Interviewer: A phenylalanine lies on a strand of our target, in a site otherwise rich in charged residues. The protein is methylmalonyl-CoA epimerase from an unclassified Zixibacteria organism, possibly just one domain of it.

The target sequence is: MIEKIAHIGIAVRDIEKHLSLYRDVMGMKVGERVKVPDQGVEVVFLETGDTKIELLQPLNEDANINKFLEKRGEGQHHICLEVDDIEAELRKLEENGIQLIDKKPRKGACGEMVAFLHPKSTGGVLIELEQKKK

The starting design, an 88-residue minibinder, is: GRSRAYIEATLAEYADDLDVLTENMGFPQTMDVVLNILRYIVEKEEDAEIIIAGFREVFLRKMGEGYPKVSREELEAAYDRALREARQ

In silico complex, binder last:
Amino acid sequence: MIEKIAHIGIAVRDIEKHLSLYRDVMGMKVGERVKVPDQGVEVVFLETGDTKIELLQPLNEDANINKFLEKRGEGQHHICLEVDDIEAELRKLEENGIQLIDKKPRKGACGEMVAFLHPKSTGGVLIELEQKKK
Amino acid sequence: GRSRAYIEATLAEYADDLDVLTENMGFPQTMDVVLNILRYIVEKEEDAEIIIAGFREVFLRKMGEGYPKVSREELEAAYDRALREARQ
């Protein structure tokens, strides 16, 4: 079962420029800001109840997210969905013809079990499933 | 074994997967997914060795294009390490 949206990732060229909207105009609480070298990004979380908006900025000119920005512009990058049983969800998705990048769960950067769906089957959205911690 | 058409379609799907990964994430995270793909091939594919050999060529091409600062030697080493890990 899909439990909730864990976060929505938004690719941006400059986090501080976008905080003028989210923090200063909309009044959202700014959470953790962290560099994630493995992904080539700096991220900041914006708190929205039980979910978060994640702003992703390239760490440098060589970061691969620059390819996303060049091709598609600033905007929604990915959605992470928390699930209660990732193996059951992947089996169900595959049985229904959804293309999986990860056909089996794998360990993510923080140790959680994750899997990517291919955006071809989702209307162009990169979806990540994340196993709810017991 | 599997037909040539099945093998070619399977490798084309992995090429599409690598296009998505290289567009959206850094080399270390993409290699985590590559390891997971190799584990699946080793565990589930009837013609695993043929698919592994073909996937190596797809990997070198797509990752070389997607991560131009990673040398071909580094890509080859990363693939070989991931494959050894997948076979454990």

Designer: That residue is the target's Phe116. Every structure and binding effect we discuss is inferred by computation, not observed. Each variant is compared with the reference, the best design so far.

Interviewer: The binder's Glu43, on helix 2, forms a salt bridge with the target's Lys104. Could E43M give a tighter hold?

Designer: No, a far looser one is predicted, with no reliable placement on the target. Methionine is uncharged, so Lys104 presumably misses its acidic partner.

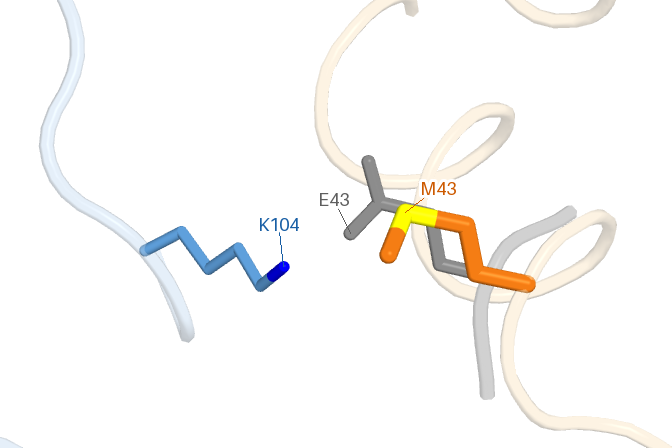
E43M beside the target's Lys104, with the old side chain gray, the new one orange and target residues blue. In every panel, a dashed line is a polar contact in that particular model; a bond that most other predictions lack is treated as absent in the text.

Interviewer: The binder's Asn24, on helix 1, hydrogen-bonds to the target's His77 and rests against Leu126. What affinity change is expected for N24S?

Designer: A predicted increase, so this becomes the reference. Serine keeps the His77 bond, nestles against the target's Ile65 and Phe68, and makes a backbone hydrogen bond with Ile65. The binder's Glu23 also gains Phe68 and Arg72. The shorter side chain probably lets the helix settle closer.

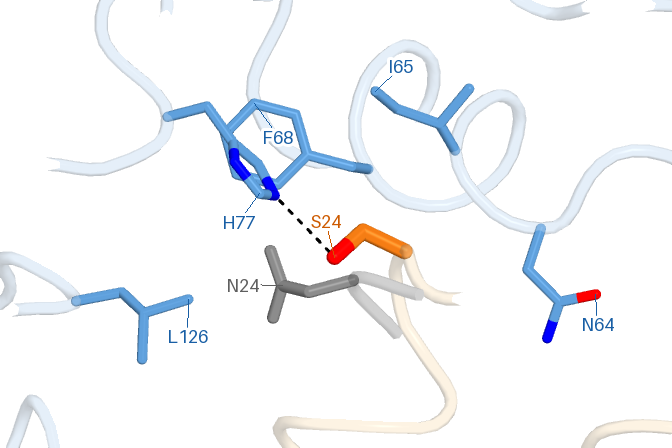
N24S with the target's Ile65, Phe68, His77 and Leu126.

Interviewer: The binder's Met25, in a loop, leans on Phe116. Is M25H a help, a hindrance or neither?

Designer: A hindrance, by prediction. Histidine only grazes Phe116 and its surroundings, and the binder's Ser24 loses its backbone bond. A flexible, oily chain seems to fit that aromatic surface better than a polar ring.

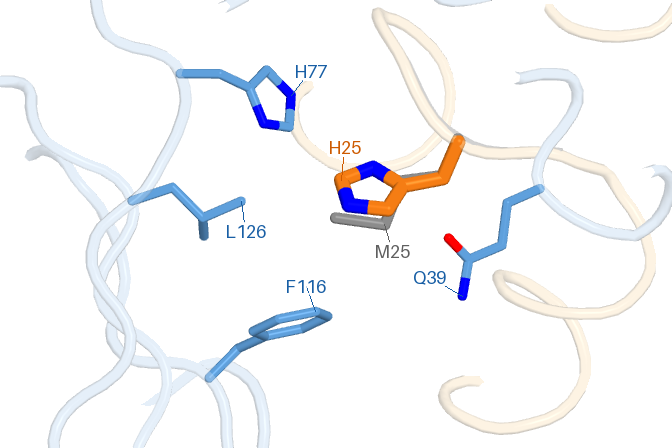
M25H with the target's Gln39, His77, Phe116 and Leu126.

Interviewer: The binder's Ile37, on helix 2, brushes the target's Ile101, while its loop residue Lys69 pairs with the target's Asp62. Do I37L and K69R together damage binding?

Designer: They do; predicted binding suffers. Arginine keeps the salt bridge, and leucine skims the target's Lys103 instead. The contacts don't explain the drop, and neither edit can be singled out.

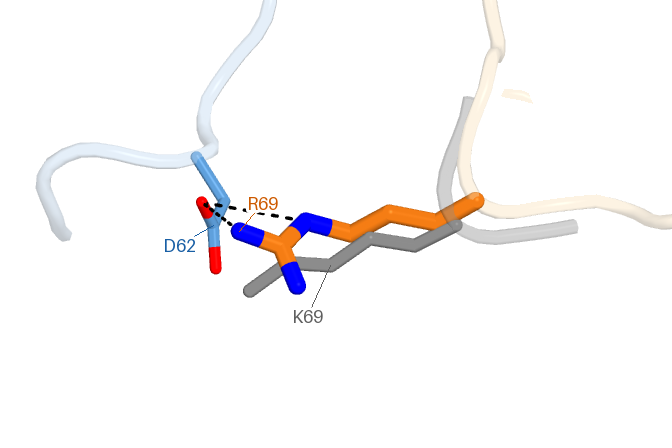
K69R beside the target's Asp62.

Interviewer: The binder's Gln29, on helix 2, lies against the target's Gln39. Tell me whether Q29R affects binding.

Designer: It seems to: modelled binding weakens greatly. Arginine keeps that contact and adds a salt bridge to the target's Glu128, but the binder's Asp17, Glu23 and Ser24 lose hydrogen bonds. Accommodating the longer chain may unseat helix 1.

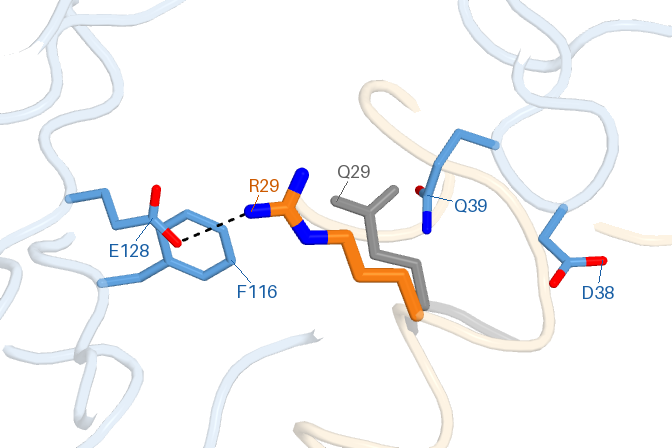
Q29R with the target's Asp38, Gln39, Phe116 and Glu128.

Interviewer: The binder's Leu21, on helix 1, sits against Phe116. Could L21A tighten the hold?

Designer: No, the computed hold is much looser, and the binder finds no dependable position. Alanine is probably too short to cover that hydrophobic patch.

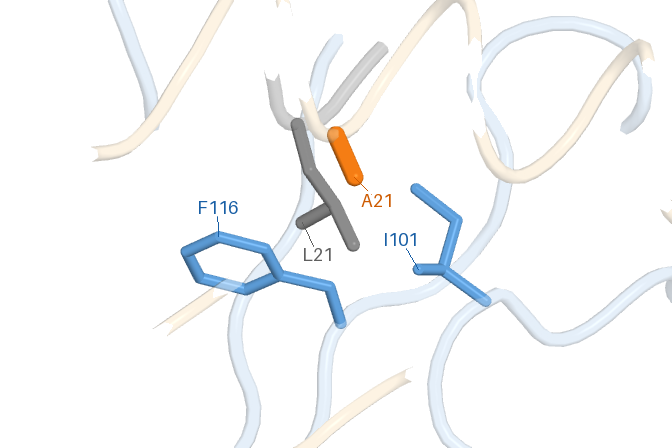
L21A with the target's Ile101 and Phe116.

Interviewer: The binder's Tyr67, in a loop, rests on the target's Asn64. What do you expect from Y67F?

Designer: A decrease in predicted affinity. The ring still meets Asn64, but the binder's backbone bonds to the target's Ile65 and Phe68 disappear. The hydroxyl may help position this region indirectly.

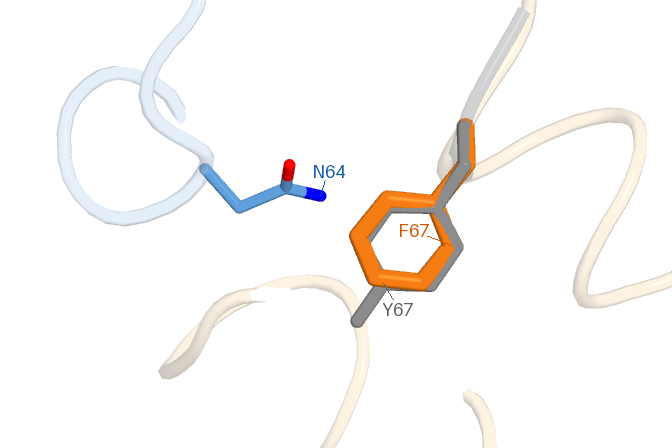
Y67F beside the target's Asn64.

Interviewer: The binder's Glu23 contacts the target's Phe68 and forms salt bridges with Lys71 and Arg72. On binder helix 3, the Gly66 backbone bonds to the target's Asn64 and Lys67. What is your verdict on E23D with G66W?

Designer: A major hindrance in the model, leaving no trustworthy arrangement. Aspartate may fall short of its partners, or tryptophan may crowd a close backbone approach. The paired edits leave that unresolved.

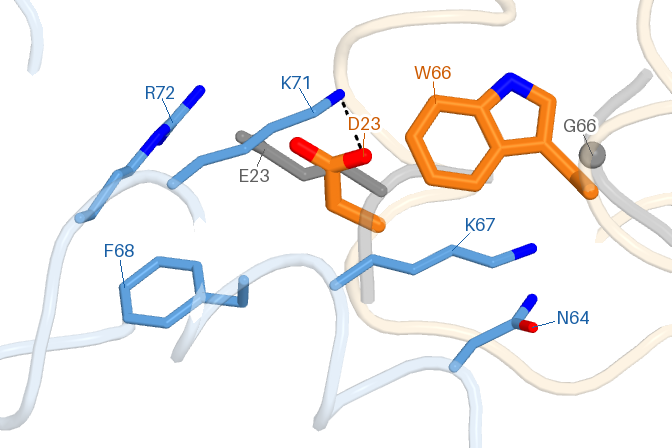
E23D and G66W with the target's Asn64, Lys67, Phe68, Lys71 and Arg72.

Interviewer: Back to the binder's Lys69 and its salt bridge with the target's Asp62. Assess whether K69Y damages binding.

Designer: It does, severely, in the prediction, and the docking becomes uncertain. Losing the positive charge is a likely cause, though the earlier arginine variant kept the charge and still fell behind.

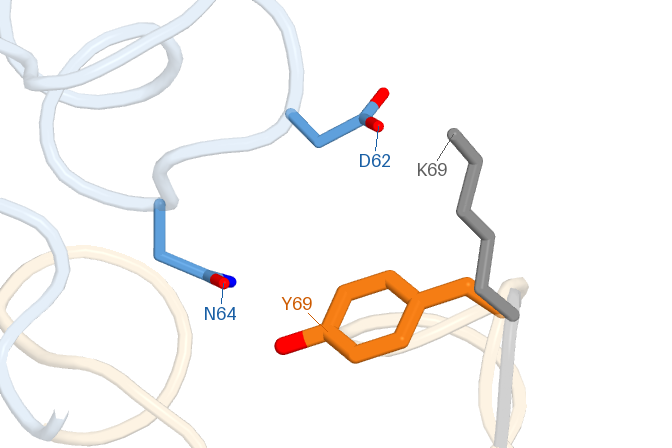
K69Y with the target's Asp62 and Asn64.

Interviewer: The binder's Val20, on helix 1, tucks against the target's Ile101, His118 and Pro119, and its Glu43 pairs with the target's Lys104. Does V20I with E43Y affect binding?

Designer: It seems to: predicted binding weakens sharply, with no convincing complex. Isoleucine adds bulk and tyrosine removes a charge, so either could be responsible.

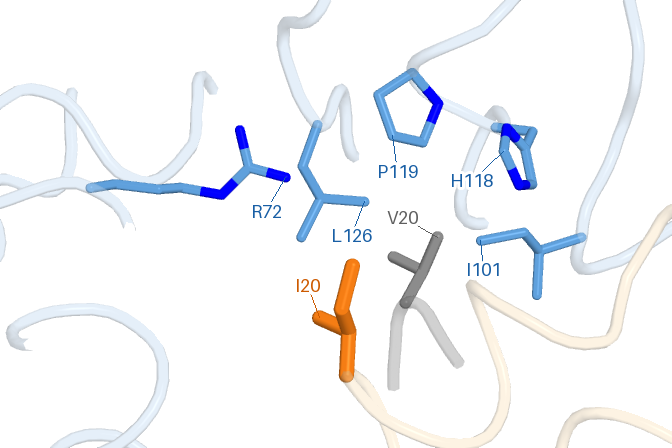
V20I, with the variant overlaid on the earlier design's pose, near the target's Ile101, His118 and Pro119.

Interviewer: Could V20L alone, at that same cluster of target residues, give a tighter hold?

Designer: No, a far looser one is expected, again without a credible placement. Both larger side chains appear in poor variants, which suggests a niche sized for valine.

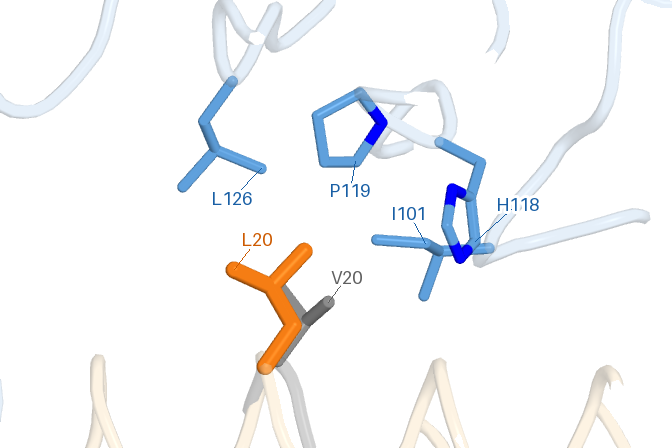
V20L with the target's Ile101, His118, Pro119 and Leu126.

Interviewer: The binder's Gly26, in a loop, shares a backbone hydrogen bond with the target's Gln39. What affinity change is expected for G26K?

Designer: A large predicted decrease, and the model cannot seat the binder with confidence. A long, charged chain may be too much where the backbones run so close.

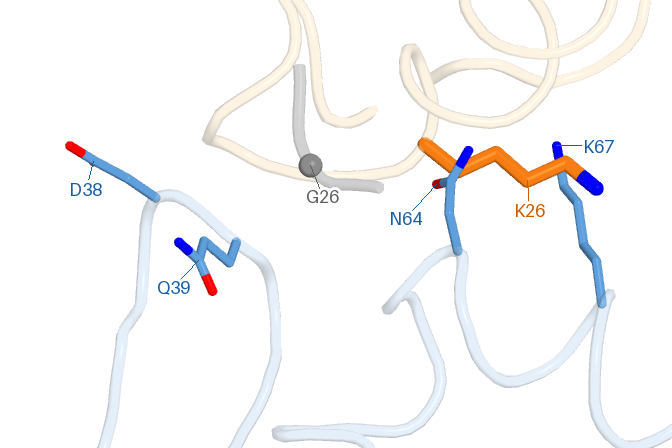
G26K, with the variant overlaid on the earlier design's pose, near the target's Asp38, Gln39, Asn64 and Lys67.

Interviewer: Returning to the binder's Gln29, against the target's Gln39, does Q29L help or hinder?

Designer: It hinders greatly, by prediction. The binder adopts a different pose, with leucine only glancing off the target's Asn64. Since arginine also fares badly, glutamine's size and neutral polarity may both matter.

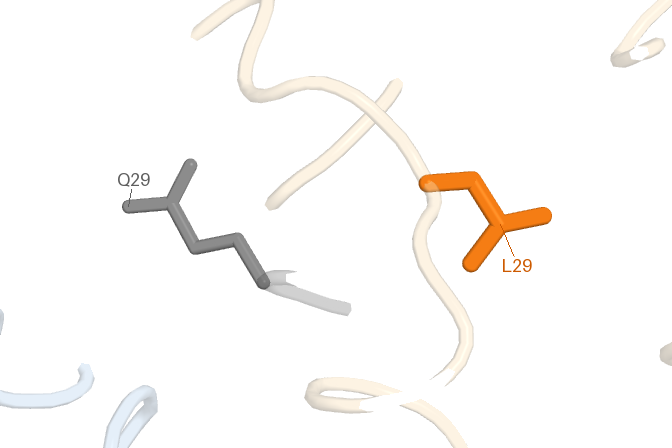
Q29L, with the old binder overlaid on the new pose and no target residue near enough to draw.

Interviewer: Take the binder's Gly26 again, with its backbone bond to the target's Gln39. Does G26S damage binding?

Designer: It doesn't; predicted binding improves, and this is the new reference. Serine hydrogen-bonds to the backbone of the target's Asp38 and lies against Gln39, although the binder's Pro28 loses touch with Asp38. A small hydroxyl apparently fits where lysine cannot.

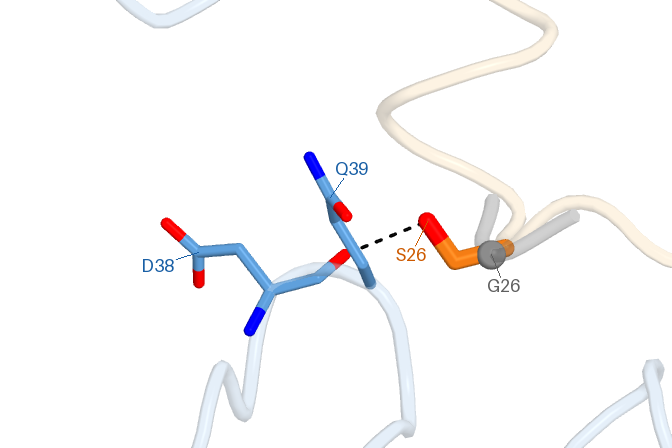
G26S with the target's Asp38 and Gln39.

Interviewer: The binder's Arg39, on helix 2, only just reaches the target's Lys104. Tell me whether R39E affects binding.

Designer: It doesn't appear to in the prediction, so the reference stays. Glutamate forms a salt bridge with Lys104, and the binder's Asn36 gains a hydrogen bond there, but its Glu43 loses its bridge. Trading one acidic partner for another probably evens out.

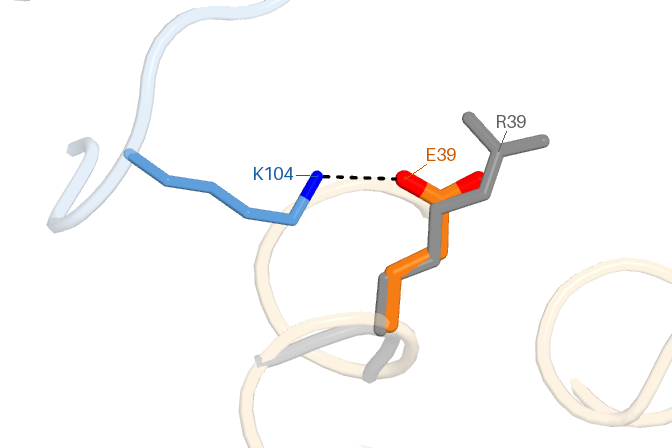
R39E beside the target's Lys104.

Interviewer: Could Y67L, replacing the binder's ring against the target's Asn64, tighten the hold?

Designer: No, the modelled hold is much looser. Leucine hardly reaches Asn64, and despite new backbone bonds nearby, the binder's Thr22 loses its bond to Asn64 and Ser24 lets go of the target's Ile65. Alongside Y67F, this suggests that both ring and hydroxyl contribute.

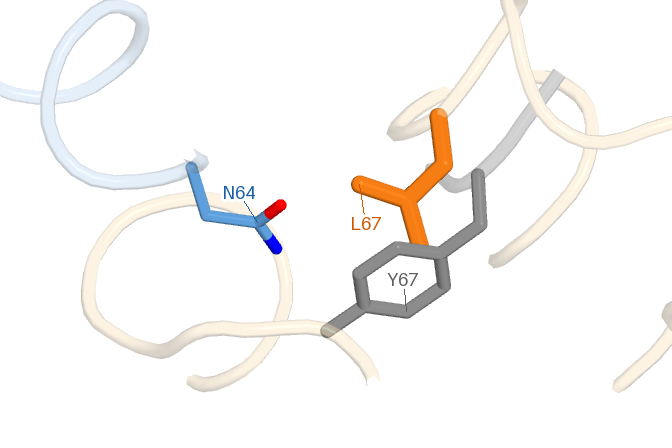
Y67L beside the target's Asn64.

Interviewer: The binder's Glu23 bridges to the target's Lys71 and Arg72 and contacts Phe68. What do you expect from E23A?

Designer: A decrease in computed affinity. Only the backbone bond to Phe68 survives. Alanine has neither the reach nor the charge for that basic patch, which likely explains the loss.

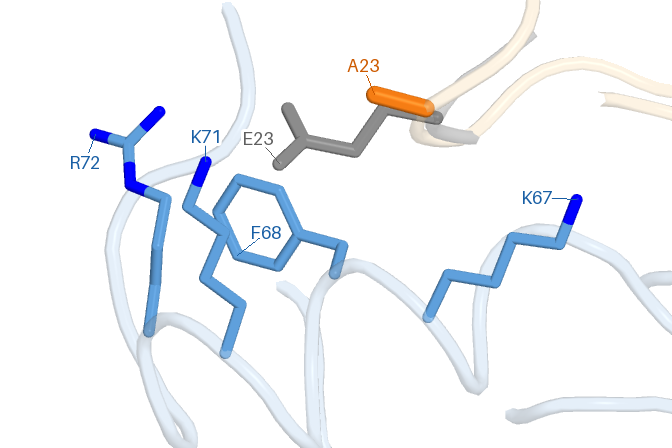
E23A with the target's Lys67, Phe68, Lys71 and Arg72.

Interviewer: The binder's Ile37 and Arg39 lightly touch the target's Ile101 and Lys104, respectively. What is your verdict on I37M with R39E?

Designer: A predicted help, and both edits enter the reference. Glu39 again takes over Lys104 from Glu43. Because R39E alone changes little, methionine seems to make the difference, at least in this pairing. It still only brushes Ile101, so the contacts don't show why.

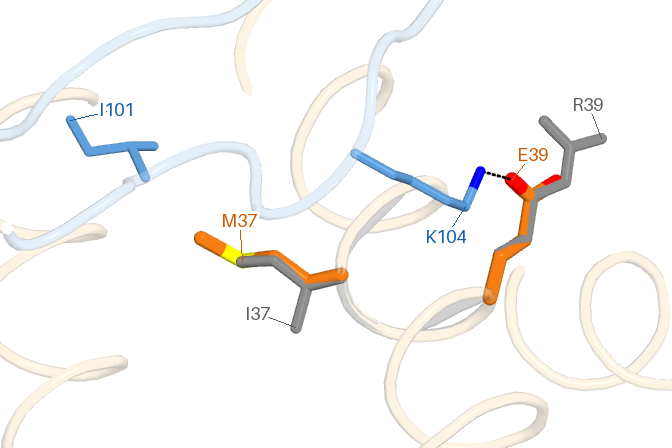
R39E and I37M with the target's Ile101 and Lys104.

Interviewer: The binder's Glu23 now lies against the target's Lys67, Phe68 and Arg72, with a salt bridge to Arg72. Assess whether E23P damages binding.

Designer: It does; predicted binding suffers badly. The backbone bond to Phe68 remains, but the side-chain contacts go, as do hydrogen bonds from the binder's Asp17 and Ser24. Proline removes the charge, as alanine does, and probably distorts helix 1 too.

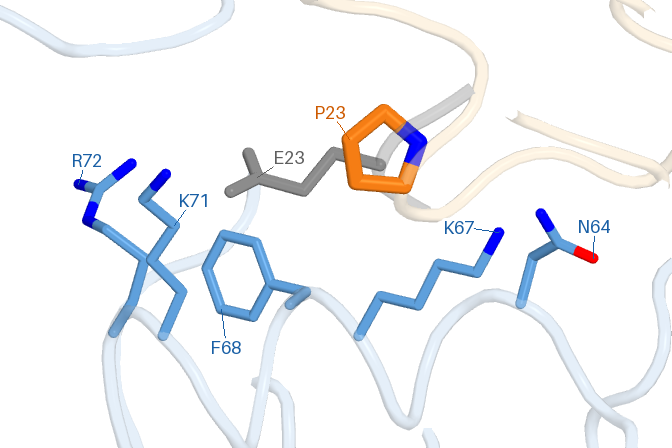
E23P with the target's Lys67, Phe68, Lys71 and Arg72.

Interviewer: Which design comes out best overall?

Designer: The one carrying N24S, G26S, I37M and R39E. It is predicted to bind far better than the start, with a confidently modelled interface.

Its sequence is: GRSRAYIEATLAEYADDLDVLTESMSFPQTMDVVLNMLEYIVEKEEDAEIIIAGFREVFLRKMGEGYPKVSREELEAAYDRALREARQ

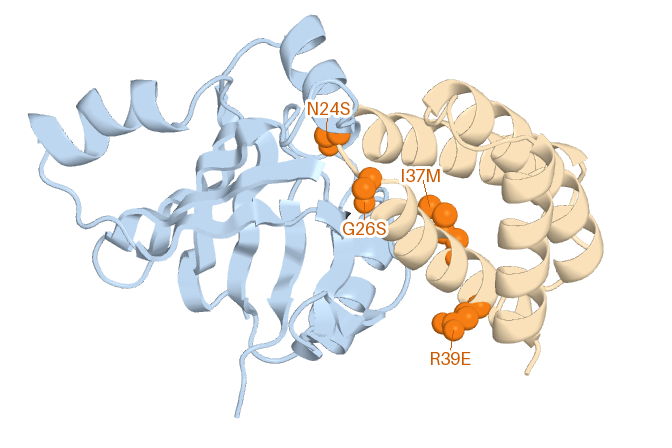
The final complex, with the target pale blue, the binder pale orange and the side chains that differ from the start as orange spheres.

Interviewer: So what does this target want from a binder?

Designer: The predictions favor a snug hydrophobic center, with the binder's Val20, Leu21 and Met25 covering the target's Ile101, Pro119 and Phe116. They favor small hydroxyl side chains at binder positions 24 and 26, bonding to the target's His77 and the Asp38 backbone. The binder's Gln29 suits the target's Gln39, and its Tyr67 suits Asn64.

Around that center, they favor complementary charges: the binder's Glu23 for the target's Arg72, its Lys69 for Asp62, and a glutamate at 39 or 43 for Lys104, with Glu39 best accompanied by Met37. They disfavor removing those charges, enlarging Val20, shrinking Leu21, placing a long chain at 26 or proline at 23, and gaining a salt bridge at the cost of helix 1's backbone bonds.